The target was a DUF4760 domain-containing protein from Pseudomonadota.

Target sequence: MLLDTETFRFLGETIGYWLQTIAIVASAIFAGSQIRALRKQHTSNDIQWKQRATVDAVIADKRDATLINSRLMYAKLKENNTDFNTIGAQSLLANEKENQAILDVLNNYEFMAAGIKEGAFDEEIYKRMKRSLIIKDWEKLELYVRALRKREQRDRLFSEFQWLAEKWMAEDDA

Starting binder sequence: DHDHDRLRDRLRDRIRDLFFQLQRNFRRRLRFMRRNGVSHDDIDIFYRIYQSLFRFILRLMRL

Co-folded model of the target and the binder:
Amino acid sequence: MLLDTETFRFLGETIGYWLQTIAIVASAIFAGSQIRALRKQHTSNDIQWKQRATVDAVIADKRDATLINSRLMYAKLKENNTDFNTIGAQSLLANEKENQAILDVLNNYEFMAAGIKEGAFDEEIYKRMKRSLIIKDWEKLELYVRALRKREQRDRLFSEFQWLAEKWMAEDDA
Amino acid sequence: DHDHDRLRDRLRDRIRDLFFQLQRNFRRRLRFMRRNGVSHDDIDIFYRIYQSLFRFILRLMRL
């Protein structure tokens, strides 16, 4: 008996996705092993690379059509005084487009914040570019995040974004 | 020396680009799973796997 078209396409995309993910990780491991084979170099070049990598990350975000669309949806939700606590507390399927947009924005901030905490990205450059947005979006989305944490029973969701935003808010009080 | 510096930076650029690819693939896959009614529990497992992969790649970027 032949699989129907929807099941066949779903399976094919799932296999393709994981093959590509494995290829990405394997490529990163290979590049990392090559770096480890090289002699150590001075920290000044490391600082300049981190600064460039940080700027490139912000530019890449501005060129990503999916993230652009999600930020436009999120902007509309803000204009409409959306009850983010309610959306975070409800099933993700009940407000699918809204949750997709909010989670895309949150995940982007979380990954950048994690990169800053790990020392892979330059905090000072990112702060100059994004400080106001990070603080304002954490203030706007905090209730969503707290409701989502409770519903998912995952207290650490978006903890890196929270850490970065709170760090920069505290610096303002000084 | 200069040749090692250039090679290291080129390899780190590659890892950074792979990090960007992983982020884009994560966003697309998350949308795909939700549109196809994948269970909340399966999406949660997927999310946990991806957080581990992202942190691993971030650590490689520090090399």

All structures and binding effects described here were predicted by computation, and none was measured in a laboratory.

The first candidate combined the binder swaps Leu11Ile + Phe20Asp + Phe32Tyr. Leu11 had rested against the target's Ala31, Gln34 and Ile35, Phe20 against its Asp56, Ala57 and Ala60, and Phe32 against its Phe10 and Glu13. The modelled interaction got much weaker, and the parent sequence was kept. No reliable binding arrangement emerged. An aspartate beside the target's Asp56 may have been repelled, but no swap was tested alone.

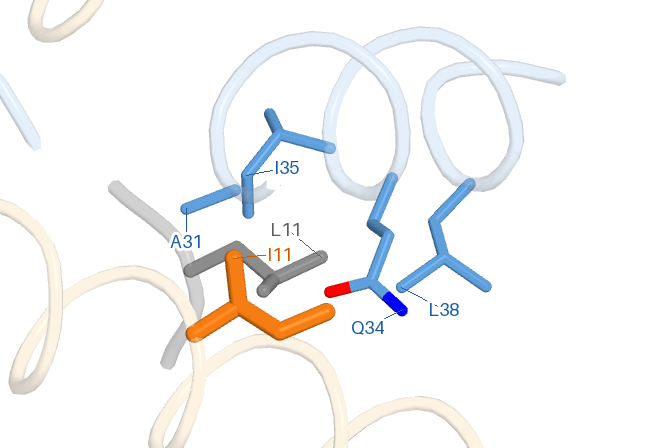
Leu11Ile near the target's Ala31, Gln34, Ile35 and Leu38, with the old side chain in gray, the new one in orange and target residues in blue. Here and below, any dashes link polar atoms that lie close in one sampled model; the description keeps to bonds found in a majority of the models.

Next came Asp5Asn + Leu22Asp + Arg48Gln. Asp5 had grazed the target's Asn45, Leu22 had lain against its Ile24, and Arg48 had touched its like-charged Arg154. This set was predicted to weaken binding greatly and was dropped. The binder's placement was too uncertain to read contacts from. Putting a charge against the nonpolar Ile24 was a plausible cause, though the other swaps could have contributed.

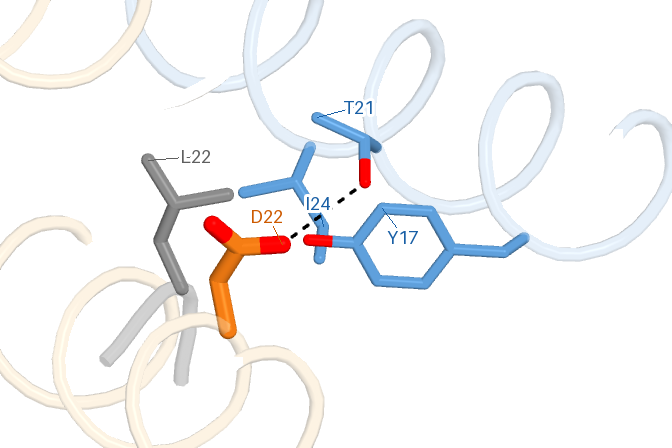
Leu22Asp near the target's Tyr17, Thr21 and Ile24.

Arg29His replaced an arginine that hydrogen-bonded to the target's Thr14 and leaned on its Tyr17. Predicted binding stayed about the same, so the parent sequence stood. The histidine met the target's Tyr17 and Trp18, while binder Asn25 gained hydrogen bonds to the target's Thr21 and Tyr17 backbone. These gains may have merely offset the lost Thr14 bond.

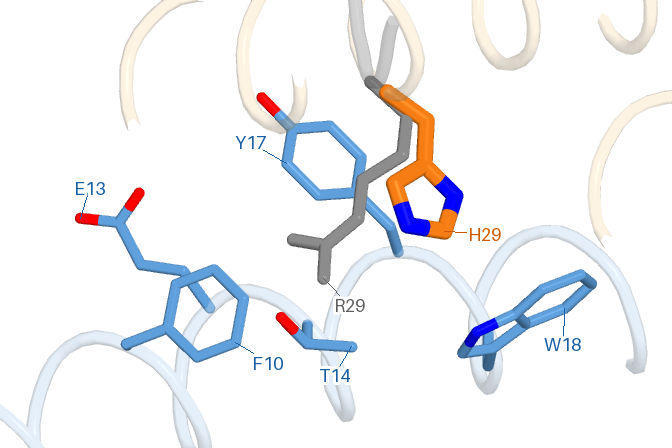
Arg29His among the target's Phe10, Glu13, Thr14, Tyr17 and Trp18.

Phe32Ser removed the ring that lay against the target's Phe10 and Glu13. The modelled interaction got weaker, and the swap was discarded. Serine made no lasting contact, and binder Asn36 also lost the target's Phe10. A small polar side chain was probably unable to cover this aromatic patch.

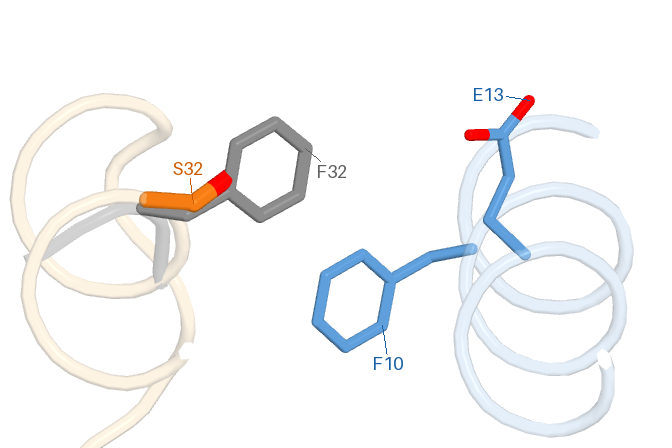
Phe32Ser beside the target's Phe10 and Glu13.

In Arg24Lys + Phe26Tyr + Phe32Ala, the original residues had touched the target's Asp64, its Asn107 and Phe111, and its Phe10 and Glu13, respectively. The candidate was predicted to weaken binding and was set aside. Lys24 only brushed Asp64, Tyr26 kept Phe111 alone, and Ala32 had no stable partner. Shrinking position 32 fitted the serine result, but its share of this loss could not be separated.

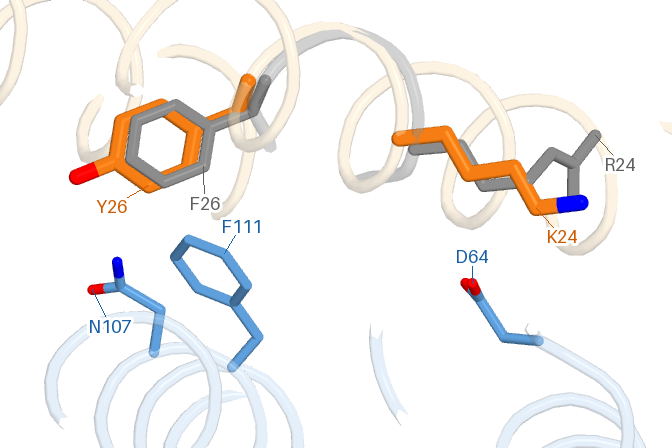
Phe26Tyr and Arg24Lys with the target's Asp64, Asn107 and Phe111.

Asn25Glu altered a residue in light contact with the target's Tyr17, Gln20 and Ile24. The modelled interaction weakened, leaving the parent sequence in place. Glutamate settled against Tyr17, but binder Val38 lost the target's Phe10 and binder His40 lost its Glu152. The longer, charged side chain may have shifted the binder, as the local contacts offered no clear explanation.

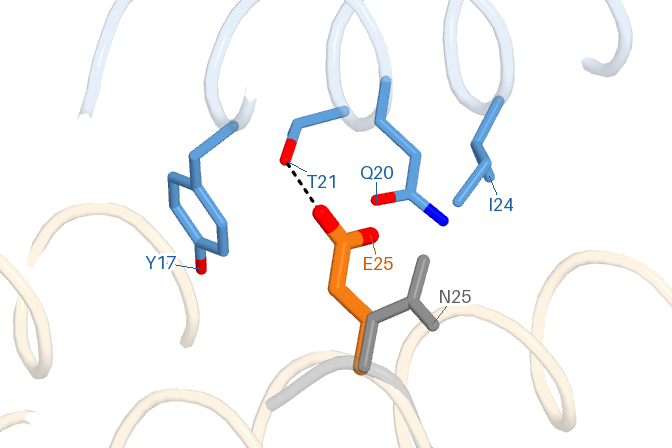
Asn25Glu near the target's Tyr17, Gln20, Thr21 and Ile24.

Arg35Glu + Leu58Phe + Arg62Ala followed. Arg35 had scarcely reached the target's Glu96, and Leu58 had sat on its Ala114 and Gly115. Arg62 had lain along the target's Glu118, Gly119 and Ala120, forming a salt bridge and a backbone hydrogen bond with Glu118. Together the swaps were predicted to strengthen binding, and this candidate became the parent sequence. Phe58 kept the leucine's partners and added the target's Phe111, Glu118, Ala120 and Phe121. Ala62 touched only Gly119, and Glu35 had no steady contact. Better filling of a largely nonpolar patch by the ring was a likely reason, although the gain belonged to the whole set.

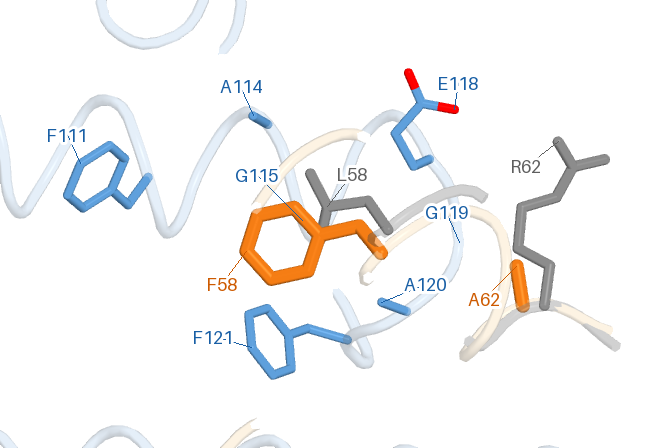
Leu58Phe and Arg62Ala with the target's Phe111, Ala114, Gly115 and Glu118 through Phe121.

Arg29His was then tried on this parent sequence, where Arg29 touched only the target's Tyr17. The modelled interaction got stronger, and the swap was carried forward. Histidine again met the target's Tyr17 and Trp18, while binder Arg28 gained Tyr17 and binder Phe32 regained the target's Phe10. The compact ring probably suited these aromatic neighbours, and this time there was no Thr14 hydrogen bond to give up.

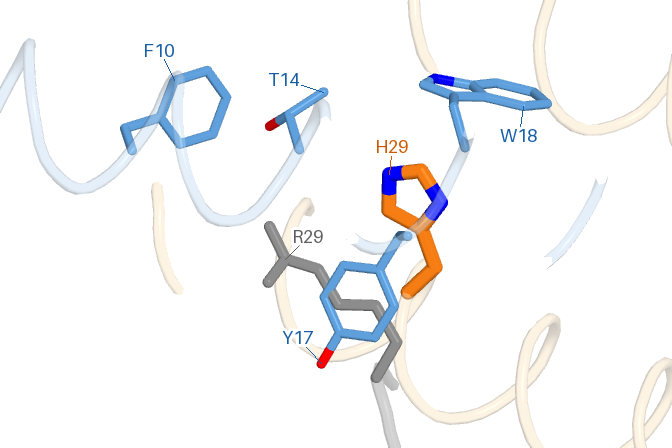
Arg29His among the target's Phe10, Thr14, Tyr17 and Trp18.

Leu18Gln put a polar side chain where leucine had met the target's Ile24, Ser27 and Ala28. Predicted binding was essentially unchanged, and the swap was not adopted. Glutamine held the same partners and hydrogen-bonded to Ser27, but binder Asn25 lost its bonds to the target's Tyr17 and Thr21. The new bond may have only repaid those losses and the cost of burying an amide.

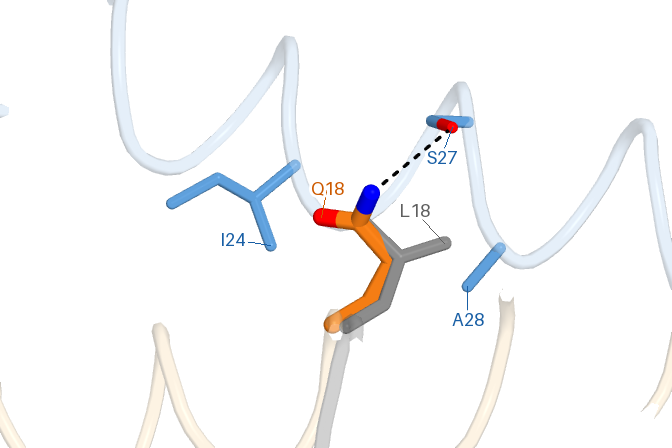
Leu18Gln against the target's Ile24, Ser27 and Ala28.

Ile15Leu reshaped a side chain resting on the target's Ala31. The modelled interaction held about level, so the parent sequence kept isoleucine. Leucine also reached the target's Ala28, while binder Arg8 lost its salt bridge to the target's Asp46. Either nonpolar shape seemed to suit this alanine surface.

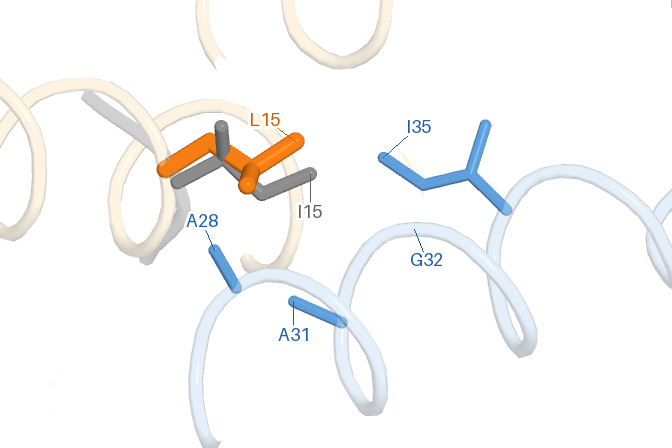
Ile15Leu beside the target's Ala28, Ala31, Gly32 and Ile35.

Phe20Leu replaced the ring lying across the target's Asp56, Ala57 and Ala60. It made little difference to predicted binding and was not kept. Leucine retained only Asp56, while binder Arg55 gained a salt bridge to the target's Glu160. The ring's wider coverage was apparently dispensable.

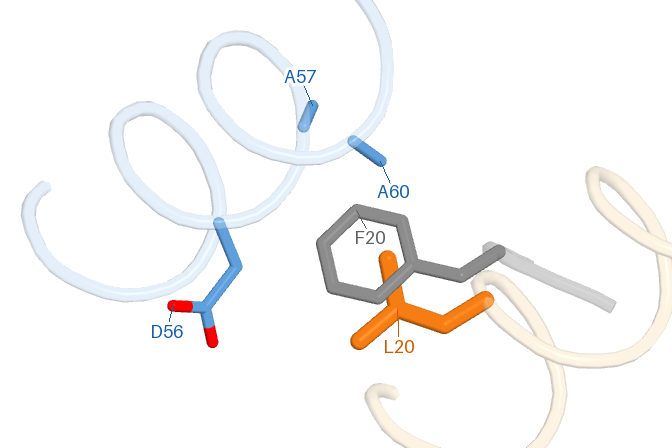
Phe20Leu near the target's Asp56, Ala57 and Ala60.

With Leu11Met, the affected contacts were the target's Ala31, Gln34 and Ile35. The modelled interaction was about as strong as before, and the parent sequence remained. Methionine touched the same residues, suggesting that a flexible nonpolar chain could do leucine's job.

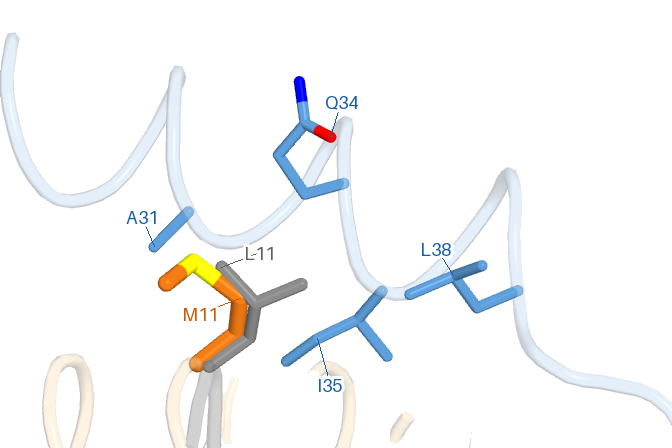
Leu11Met with the target's Ala31, Gln34, Ile35 and Leu38.

Another candidate carried Ile15Thr + Arg28Tyr + Arg34His. Ile15 had touched the target's Ala31, Arg28 its Tyr17, and Arg34 its Gln100 and Leu103. The combination was predicted to weaken binding sharply and was abandoned. No dependable complex was obtained, so contacts could not explain the loss. Threonine's polarity, tyrosine's bulk or histidine's shorter reach might each have mattered.

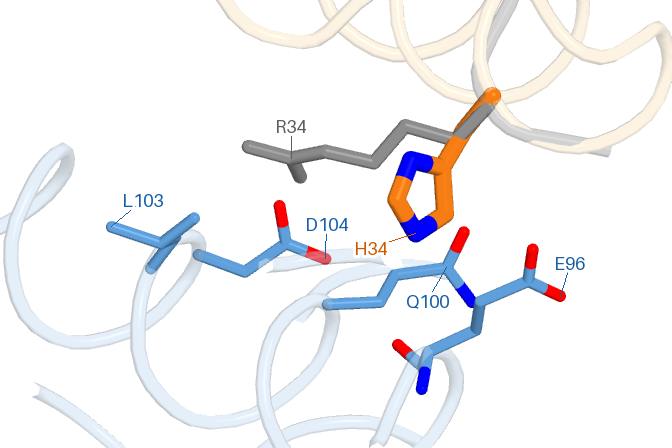
Arg34His, with the variant laid onto the earlier design's pose, near the target's Glu96, Gln100, Leu103 and Asp104.

Leu53Phe enlarged a residue that sat against the target's Val25. The modelled interaction got weaker, and leucine stayed. Phenylalanine reached the target's Thr21 as well as Val25, but binder Leu22 came away from the target's Ile24. The ring may have been too bulky, holding the binder's other helix off the surface.

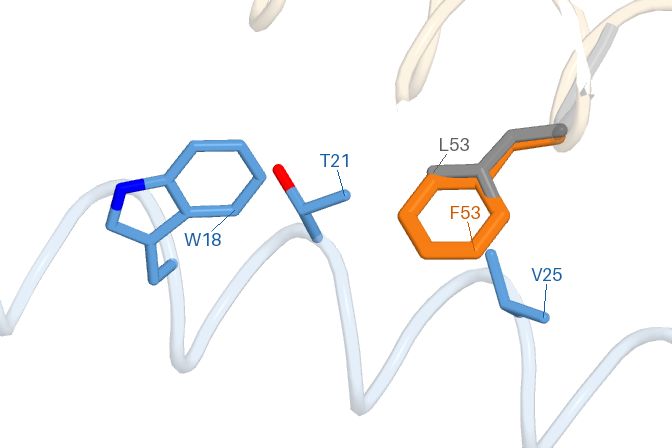
Leu53Phe near the target's Trp18, Thr21 and Val25.

His40Val changed a residue that touched the target's Leu92 and hydrogen-bonded to its Glu152. The swap was predicted to strengthen binding and entered the parent sequence. Valine nestled against the target's Leu92, Leu93 and Glu96, with a backbone hydrogen bond to Glu96. Nonpolar contact with the leucines probably outweighed the lost Glu152 bond, though contacts also shifted elsewhere.

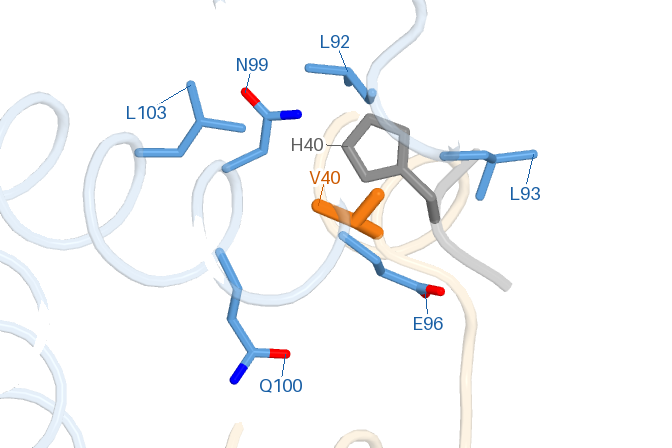
His40Val, with the old binder laid onto the new pose, near the target's Leu92, Leu93, Glu96, Asn99, Gln100 and Leu103.

Arg16Gly removed a side chain that lay on the target's Trp49 and Ala53, close to its like-charged Arg52. The modelled interaction weakened, and the swap was rejected. Glycine hardly reached Trp49, binder Arg8 lost the target's Leu38, and binder Arg12 lost its salt bridge to the target's Asp46. Lost coverage of the tryptophan, together with glycine's tendency to loosen helices, likely outweighed any relief from repulsion.

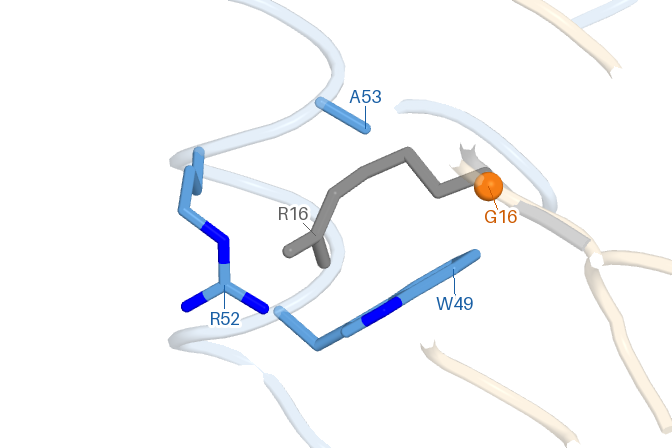
Arg16Gly beside the target's Trp49, Arg52 and Ala53.

The best design carried Arg29His + Arg35Glu + His40Val + Leu58Phe + Arg62Ala. It was predicted to bind much more strongly than the starting binder, with a confidently modelled interface.

Final binder sequence: DHDHDRLRDRLRDRIRDLFFQLQRNFRRHLRFMRENGVSVDDIDIFYRIYQSLFRFIFRLMAL

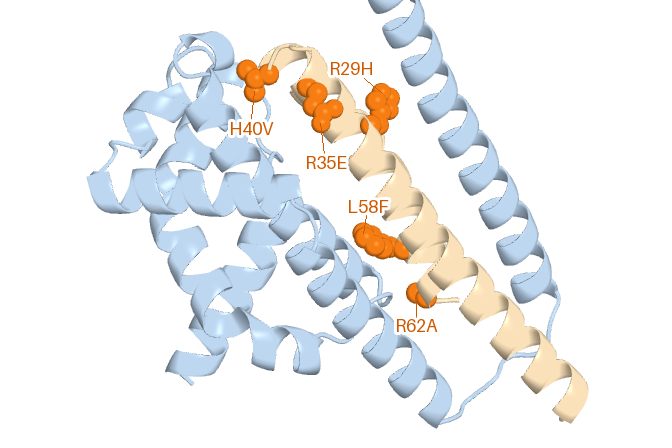
The whole final complex, with the target in pale blue, the binder in pale orange and side chains that differ from the start as orange spheres.

Overall, the predictions favored nonpolar and ring-shaped side chains sized to each patch. These were histidine at binder position 29 against the target's Tyr17 and Trp18, phenylalanine at 32 over its Phe10, and valine at 40 against its Leu92 and Leu93. Phenylalanine at 58 covered the target's patch formed by Phe111, Ala114 and Phe121, although it was only tested alongside Glu35 and Ala62. Arginine at 16 over the target's Trp49 and asparagine at 25 near its Tyr17 and Thr21 were worth keeping. Binder Arg12, Arg27, Arg34 and Arg55 formed salt bridges with the target's acidic residues, but none was tested alone.

Binder positions 11, 15 and 20 tolerated similar nonpolar replacements, and 18 tolerated glutamine, all without predicted gain. The predictions argued against glycine at 16, glutamate at 25, a small residue at 32 and phenylalanine at 53. They also cautioned against aspartate at 20 or 22 and the Ile15Thr + Arg28Tyr + Arg34His set, though that evidence came only from combined swaps.